# Fitting a nanobody to a DUF3168 protein from Chryseobacterium

This site posed a problem of mixed chemistry. On the target, a DUF3168 domain-containing protein from Chryseobacterium (possibly just one domain of it), greasy side chains lay among charged and polar ones. A nanobody had to cover the former while leaving the latter with partners or access to water. Nothing was measured: all structures and outcomes came from structure prediction.

Target: MSLTEKFDRKRAAQAGQQDGDSAKDYPKGGTIRYVSFVMLDGKREFFCYADLVRCEFNPEKNEIVLTFRGVASVSLKGQNLLLLYEQFQNQIPRQVICADKRYKDLNSENESFVFEIIIYAI

Starting nanobody: QVQLQESGGGLVQAGGSLRLSCAASGTTSILDNMGWYRQAPGKERELVAGINKGGDANYADSVKSRFTISRDNAKNTVYLQMNSLKPEDTAVYYCAALQYGGRVDFYWGQGTQVTVSS

Folding the sequences together gives this model.
Amino acid sequence: MSLTEKFDRKRAAQAGQQDGDSAKDYPKGGTIRYVSFVMLDGKREFFCYADLVRCEFNPEKNEIVLTFRGVASVSLKGQNLLLLYEQFQNQIPRQVICADKRYKDLNSENESFVFEIIIYAI
Amino acid sequence: QVQLQESGGGLVQAGGSLRLSCAASGTTSILDNMGWYRQAPGKERELVAGINKGGDANYADSVKSRFTISRDNAKNTVYLQMNSLKPEDTAVYYCAALQYGGRVDFYWGQGTQVTVSS
Repeated sequence: MSLTEKFDRKRAAQAGQQDGDSAKDYPKGGTIRYVSFVMLDGKREFFCYADLVRCEFNPEKNEIVLTFRGVASVSLKGQNLLLLYEQFQNQIPRQVICADKRYKDLNSENESFVFEIIIYAI
Repeated sequence: QVQLQESGGGLVQAGGSLRLSCAASGTTSILDNMGWYRQAPGKERELVAGINKGGDANYADSVKSRFTISRDNAKNTVYLQMNSLKPEDTAVYYCAALQYGGRVDFYWGQGTQVTVSS
């Protein structure tokens, strides 16, 4: 097992969200990065990290609000979202998958769980 | 299709122990989260314990320190060691799993009865 594969396994376990990265040879540096938001029915929208100008975490509401300048604002509600907020700070998430709230308790305290995604298009 | 099969339930005296097992079939992927719920007559189904692919476990307060969850990723199998059993632990125990893919999929087993006599 390569060192890269060991590192990727640790990162995936910490996130608790699937990173759909099947391209460990994906170009690094100078590549436009995107993040995808996957709804309960599987519908997807992606946004460019270059447009992400603000990420707000509200612990009392268990909410992250992302502002993509000139495009949209995205609200995420869930559990353990501080972990996800810290990952956004480093542009790590490639996707955020919304799951049914009924299943939230199966996740560990070391995993973010998102049960609501609302996109406010501009 | 992913299927979850429980085993190890039964009748036990208070203070005794049981070990539940749940094996997943119908997939070659290691399931992201596996765990156990239980449902007593007239009550809602409640989480007992969960464990992720990396081995991080969480427990309901009512079973903490008495129950231990573990998993074998090579077998896609989750275990629940139940010690110091009490009559209030009597319930149908359901294996559950989450899999993150293009969306989040959730699976239930058919359940196994655990009865704790006083």

Numbering runs sequentially along each chain and follows no antibody scheme. Replacements always refer to the nanobody. Each candidate was made from, and compared with, the running best, initially the starting sequence.

## Around the target's short helix

The first candidate combined G35M in CDR1 with A97W at the base of CDR3. Both original residues only grazed target L106, in a short helix. Predicted binding was sharply reduced, and no reliable pose emerged. Two large side chains may have overfilled the space around that leucine or disturbed the nanobody's fold. Neither was kept.

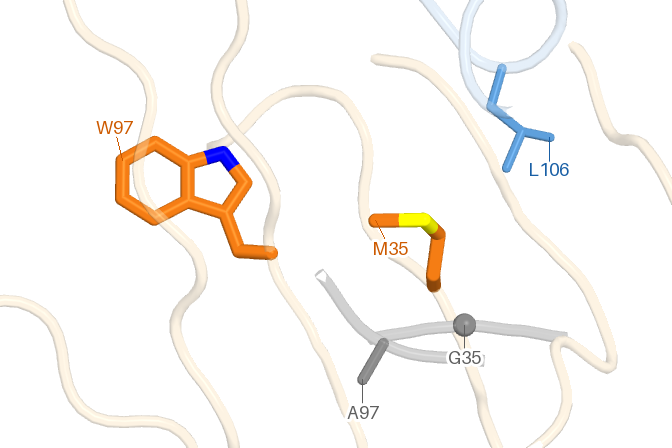
G35M and A97W near target L106, with old side chains in gray, new ones in orange and target residues in blue. The close-ups each come from a single predicted structure, whose polar contacts are dashed; the text follows the consensus of the predictions, so the two can differ.

Next came G50R and D56T in CDR2, where the glycine had brushed target L106 and the aspartate target S108 and N110. This candidate was expected to be a weaker binder. R50 hydrogen-bonded to the backbone of target D105 and N107 and formed a salt bridge with E109, while T56 made no lasting contact. However, the pose shifted: nanobody N33 and L47 lost their packing on target L106, and N33 its bond to E111. The new contacts apparently did not repay those losses, and the pair was dropped.

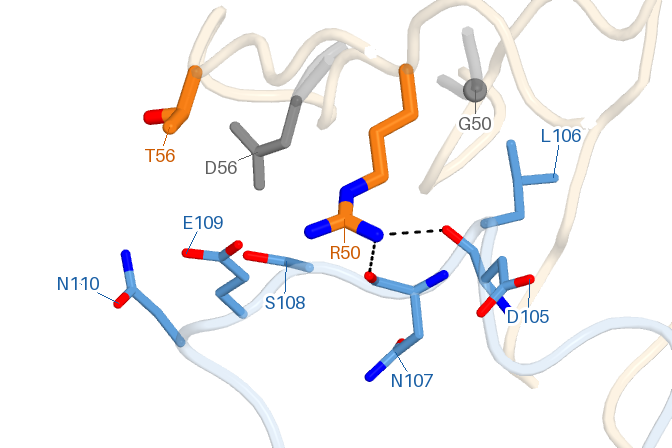
G50R and D56T beside the target stretch from D105 to N110.

## CDR3 against the strand and nearby loops

Y100N and V104I were tried together. The tyrosine had rested on target I97 and hydrogen-bonded to N107, and the valine had lain against target I97 and A99. Predicted binding was reduced, so the running best stood. In a shifted pose, I104 kept the valine's partners, but N100 only skimmed target Q95 and I97. Losing the ring's cover over a hydrophobic strand residue was one plausible cost.

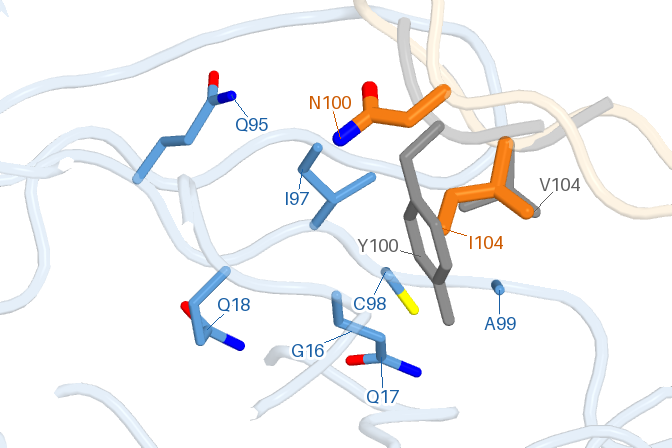
Y100N and V104I with target residues including Q95, I97 and A99.

V104I alone then added one carbon to the side chain facing target I97 and A99. The result was expected to bind more weakly and was discarded. Isoleucine touched the same residues, suggesting that extra bulk bought nothing here. It also meant that the previous loss could not be pinned on Y100N alone.

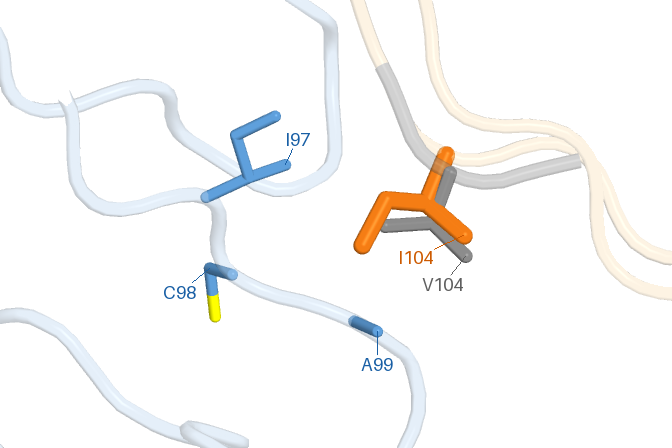
V104I next to target I97, C98 and A99.

F106V removed a CDR3 ring that had packed against target Y103. Predicted binding was essentially unchanged, and the phenylalanine stayed. Valine still reached the tyrosine, and as the pose moved, nanobody N33 gained a hydrogen bond to target N107 and nanobody Y37 met target L106. Those gains may have offset the smaller side chain.

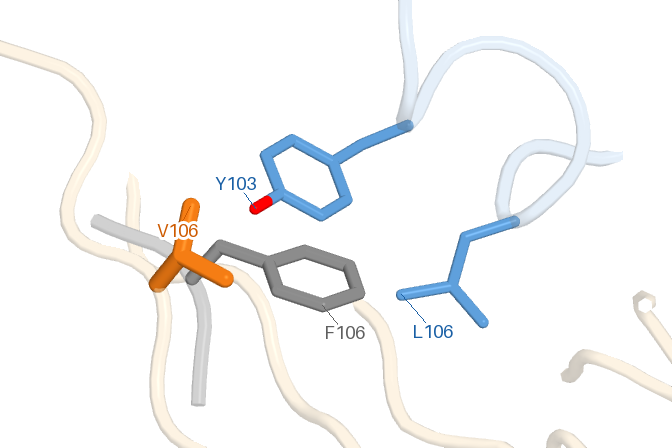
F106V with target Y103 and L106.

## The helix contact and its polar rim

A97Q put a longer, polar side chain where alanine had just reached target L106. The candidate was expected to be a much weaker binder and was set aside. It had no dependable pose, like the earlier candidate with tryptophan here, which suggested that this position had little room to spare.

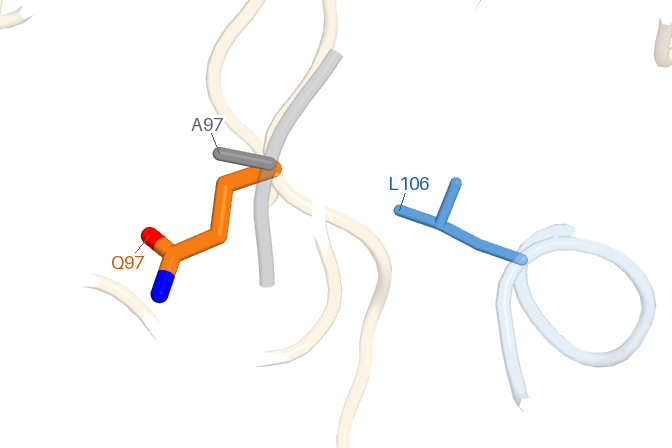
A97Q near target L106, with the variant laid onto the earlier design's pose.

N52S and Y100F each altered a hydrogen-bonding residue. N52 had bonded to and packed against target E111, while Y100 had engaged target I97 and N107. Together they reduced predicted binding, and neither was retained. Serine made only glancing contact with target S108 and E111, and phenylalanine, lacking the hydroxyl, with N107. Either lost bond, or the lost packing, could have mattered.

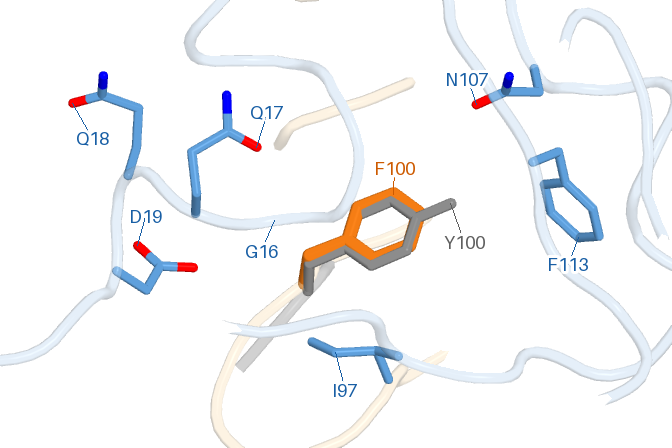
Y100F among target residues including I97, N107 and F113.

With N52I, the amide bonded to target E111 became a hydrocarbon. A weaker binder was predicted, and asparagine remained. Isoleucine packed against target S108 and E111 but offered no hydrogen bond. A greasy group probably suited this spot poorly because it shielded a carboxylate from water without giving it a partner.

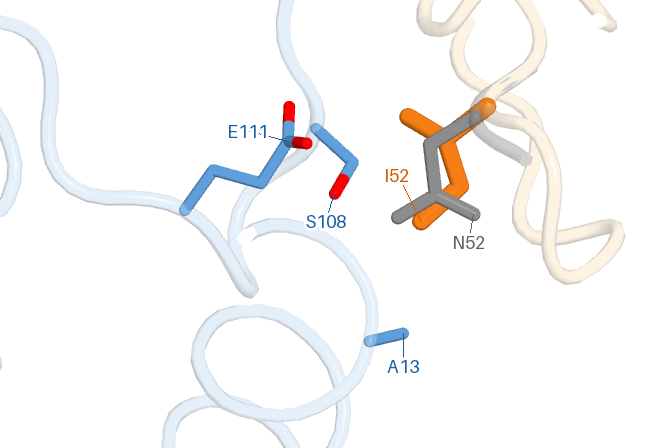
N52I beside target A13, S108 and E111.

## Glycines facing the target

G35T and G101Q added side chains at two glycines, the first lightly touching target L106 and the second target Q95 and I97. Predicted binding fell steeply, and the pair was discarded. Without a trustworthy pose, the cause remained uncertain. Crowding at position 35 would fit both this result and the methionine candidate, but neither tested that position alone.

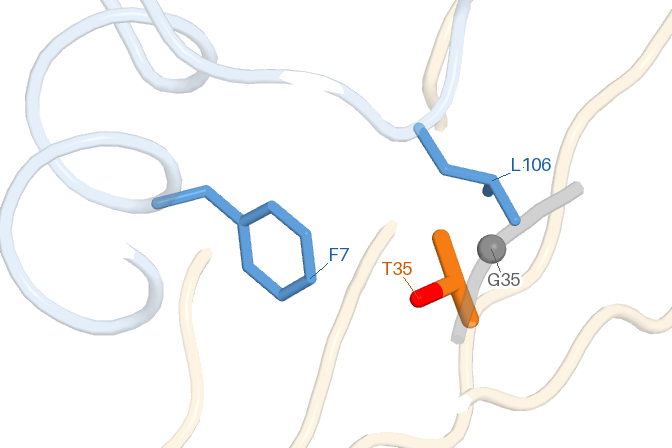
G35T with target F7 and L106.

G101P and G102A changed neighboring CDR3 residues. G101 had skimmed target Q95 and I97, and the backbone of G102 had hydrogen-bonded to target R44. This candidate was expected to be a weaker binder, so both glycines stayed. P101 grazed target I97, while A102 grazed V38 and R44 without the backbone bond. Stiffening the loop may have pulled that bond out of alignment.

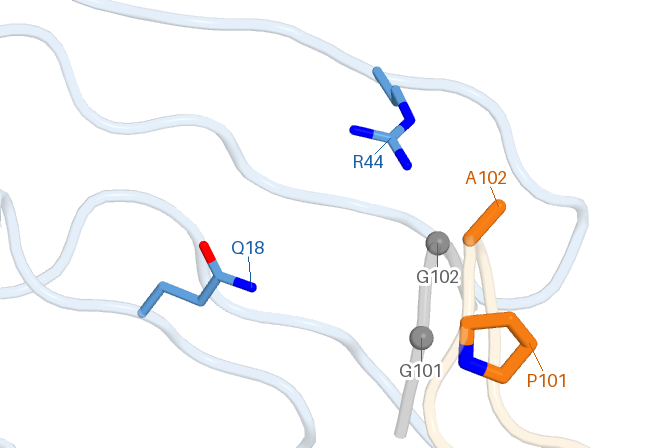
G101P and G102A near target Q18 and R44.

G50L and G102L placed leucines at the glycine that brushed target L106 and the one bonded to target R44. Predicted binding was greatly reduced, and neither was carried forward. No convincing pose was found. Bulk near the helix or a hydrocarbon beside the arginine could have been responsible.

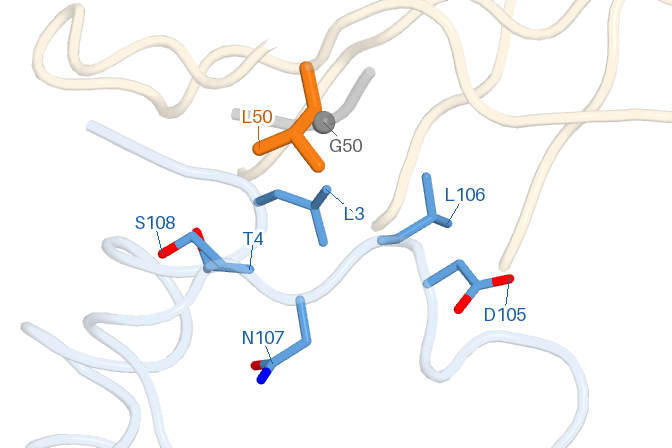
G50L with target residues including D105, L106, N107 and S108.

## Target Y103 and the edges of the helix

F106L exchanged the ring lying on target Y103 for a branched aliphatic group. It reduced predicted binding and was dropped. The leucine still packed on the tyrosine, the pose shifted, and nanobody N33 gained a bond to target N107. These contacts resembled those seen with valine and did not explain the different outcome.

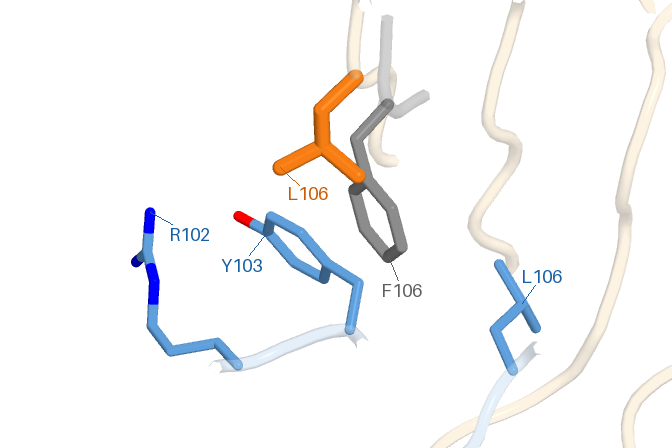
F106L beside target R102, Y103 and L106.

F106W instead enlarged the ring that met target Y103. The expectation was a weaker binder, leaving phenylalanine in place. Tryptophan reached target D100 as well as Y103, and the nanobody's framework W108 gained a hydrogen bond to Y103. More contact did not help, and the results at this position followed no simple trend in size.

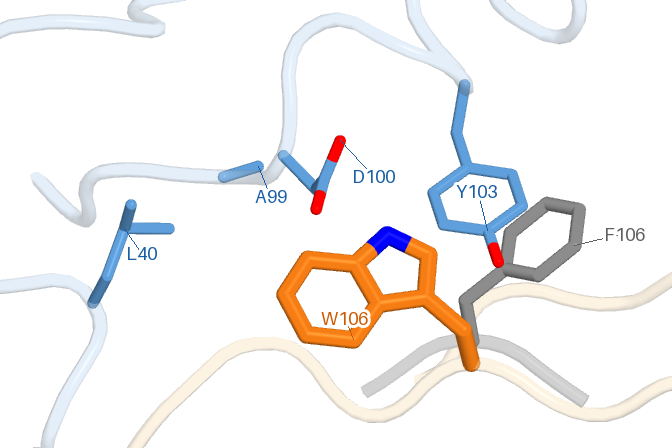
F106W with target L40, A99, D100 and Y103, the old binder laid onto the new pose.

N33W and N58L replaced two amides with hydrophobic groups. N33 had packed on target L106 and bonded to E111, while N58 had bonded to the backbone of target D105 and lain against S108. Predicted binding dropped heavily, and both were rejected. The model produced no credible pose, perhaps because the change removed polar anchors while adding bulk beside the helix.

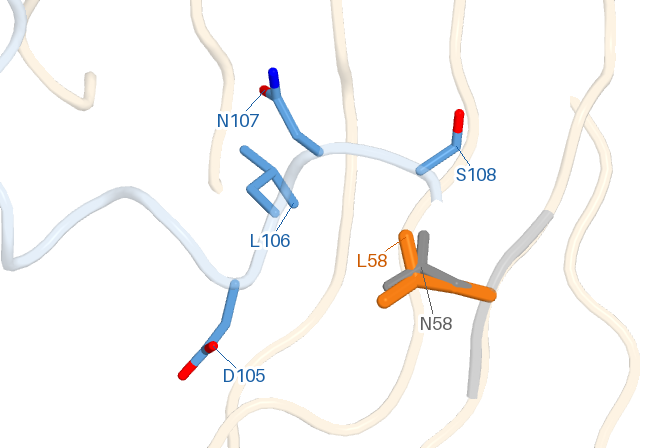
N58L near target D105 to S108, with the variant laid onto the earlier design's pose.

## CDR3 from A99 to R44, and the CDR2 rim

A57T and V104A came as a pair. A57 had no consistent target contact, whereas V104 had packed on target I97 and A99. The candidate was expected to be a stronger binder and became the running best. T57 lightly touched target S108, and A104 kept only A99. Nanobody L98 lost its packing on target L106, but nanobody R103 now lay against target D41 and G42 and hydrogen-bonded to the D41 backbone. A smaller residue at 104 may have let CDR3 settle differently, although this comparison could not divide the credit.

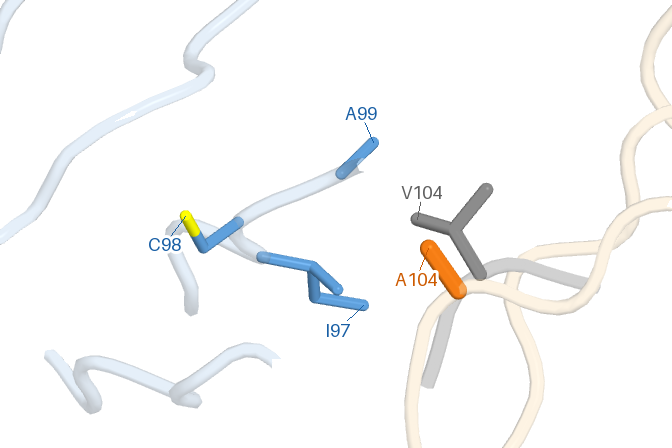
V104A against target I97, C98 and A99.

On that background, G102E gave a side chain to the glycine whose backbone bonded to target R44. Predicted binding was improved, and the glutamate joined the running best. The backbone bond survived, and the carboxylate added a salt bridge to the same arginine. The likely benefit was a complementary charge that left the existing contact intact.

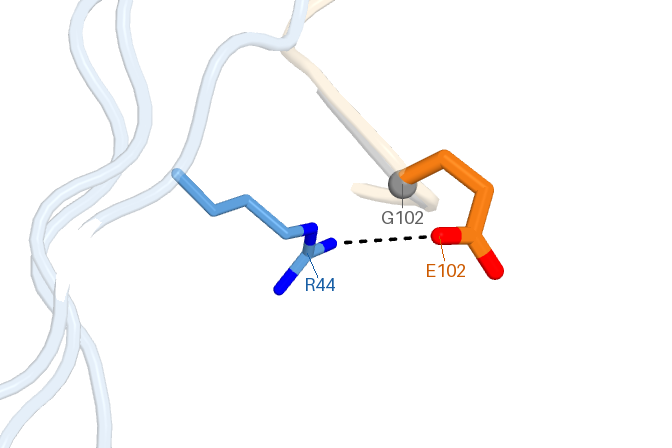
G102E with target R44.

D56N and A104V followed. The aspartate had grazed target S108 and N110, and the alanine had rested on target A99. This combination was expected to be a far weaker binder and was not kept. N56 made the same light contacts, and valine regained target I97. However, nanobody R103 lost its bond to the target D41 backbone, and nanobody W108 lost its packing on target Y103, suggesting a less favorable seating of the loop.

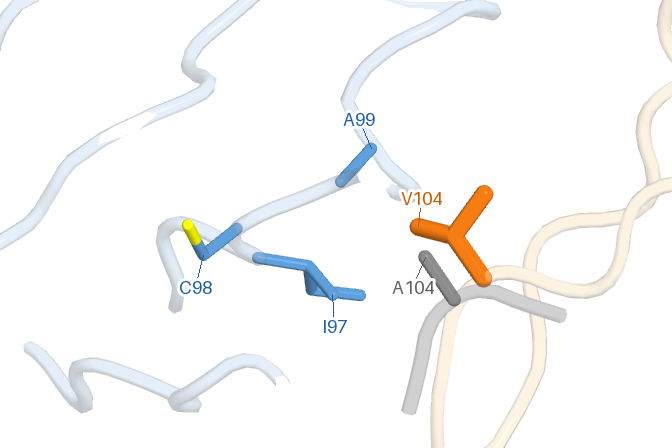
A104V near target I97, C98 and A99.

N52S, now on its own, shortened the residue that bonded to and packed against target E111. Predicted binding stayed about the same, and asparagine was retained. Serine scarcely reached E111, and the salt bridge between nanobody E102 and target R44 also disappeared, so the contacts did not explain the tolerance. The result cast suspicion on Y100F in the earlier pairing, though the background had since changed.

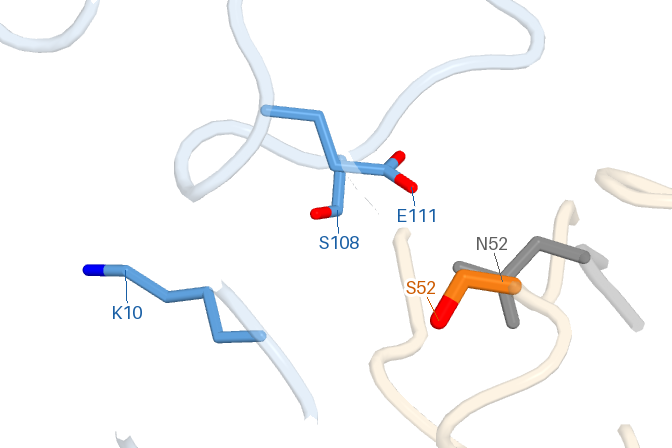
N52S beside target K10, S108 and E111.

A104V alone restored valine where alanine sat against target A99. Predicted binding was reduced, and alanine stayed. Valine again touched both target I97 and A99, yet the smaller residue fared better, supporting a role for V104A in the earlier gain. The loss was milder than with D56N included, implying that D56N carried its own cost, possibly through the missing charge.

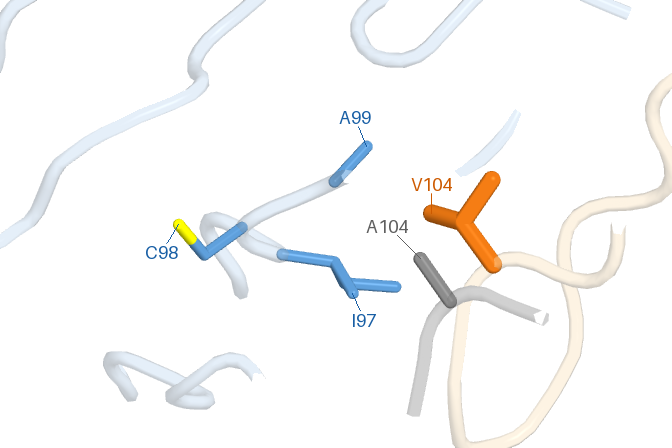
A104V with target I97, C98 and A99.

## What the target wants

The best design overall carried A57T, G102E and V104A. It had a confidently modelled interface and was expected to be a much stronger binder than the starting nanobody.

Final nanobody: QVQLQESGGGLVQAGGSLRLSCAASGTTSILDNMGWYRQAPGKERELVAGINKGGDTNYADSVKSRFTISRDNAKNTVYLQMNSLKPEDTAVYYCAALQYGERADFYWGQGTQVTVSS

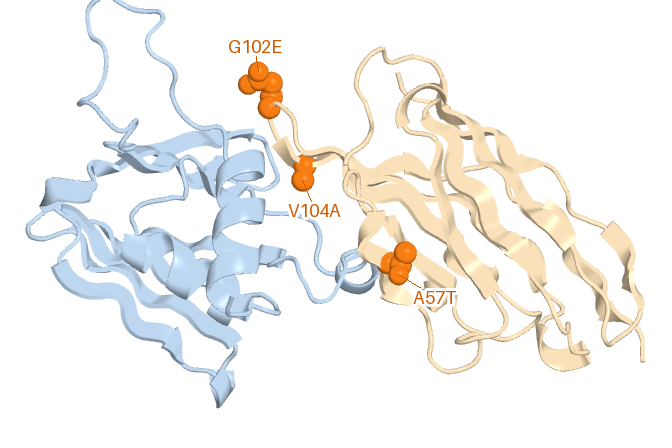
The final complex, with the target in pale blue, the binder in pale orange and side chains that differ from the start as orange spheres.

Around the helix, the predictions favored covering target L106 with nanobody N33, L47 and F106, bordered by hydrogen bonds from the N33 and N58 amides. Position 52 suited a small polar residue facing target E111: asparagine or serine served, while isoleucine fared worse. Aspartate was worth keeping at 56, and the contribution of T57 was never isolated.

Along CDR3, they favored tyrosine at 100 over target I97, glutamate at 102 against target R44, and alanine at 104 on target A99, with nanobody R103 reaching target D41 and G42. Target Y103 was held by nanobody F106 and W108, with valine the only tolerated alternative tried at 106.

The predictions argued against enlarging nanobody position 97 or 104 and against making the polar rim greasy. Glycines 35, 50 and 101 also looked best left alone, although each was changed only in pairs. Added contacts alone were a poor guide, and the modelled gains came with a smaller side chain against target A99 and a matching charge at target R44.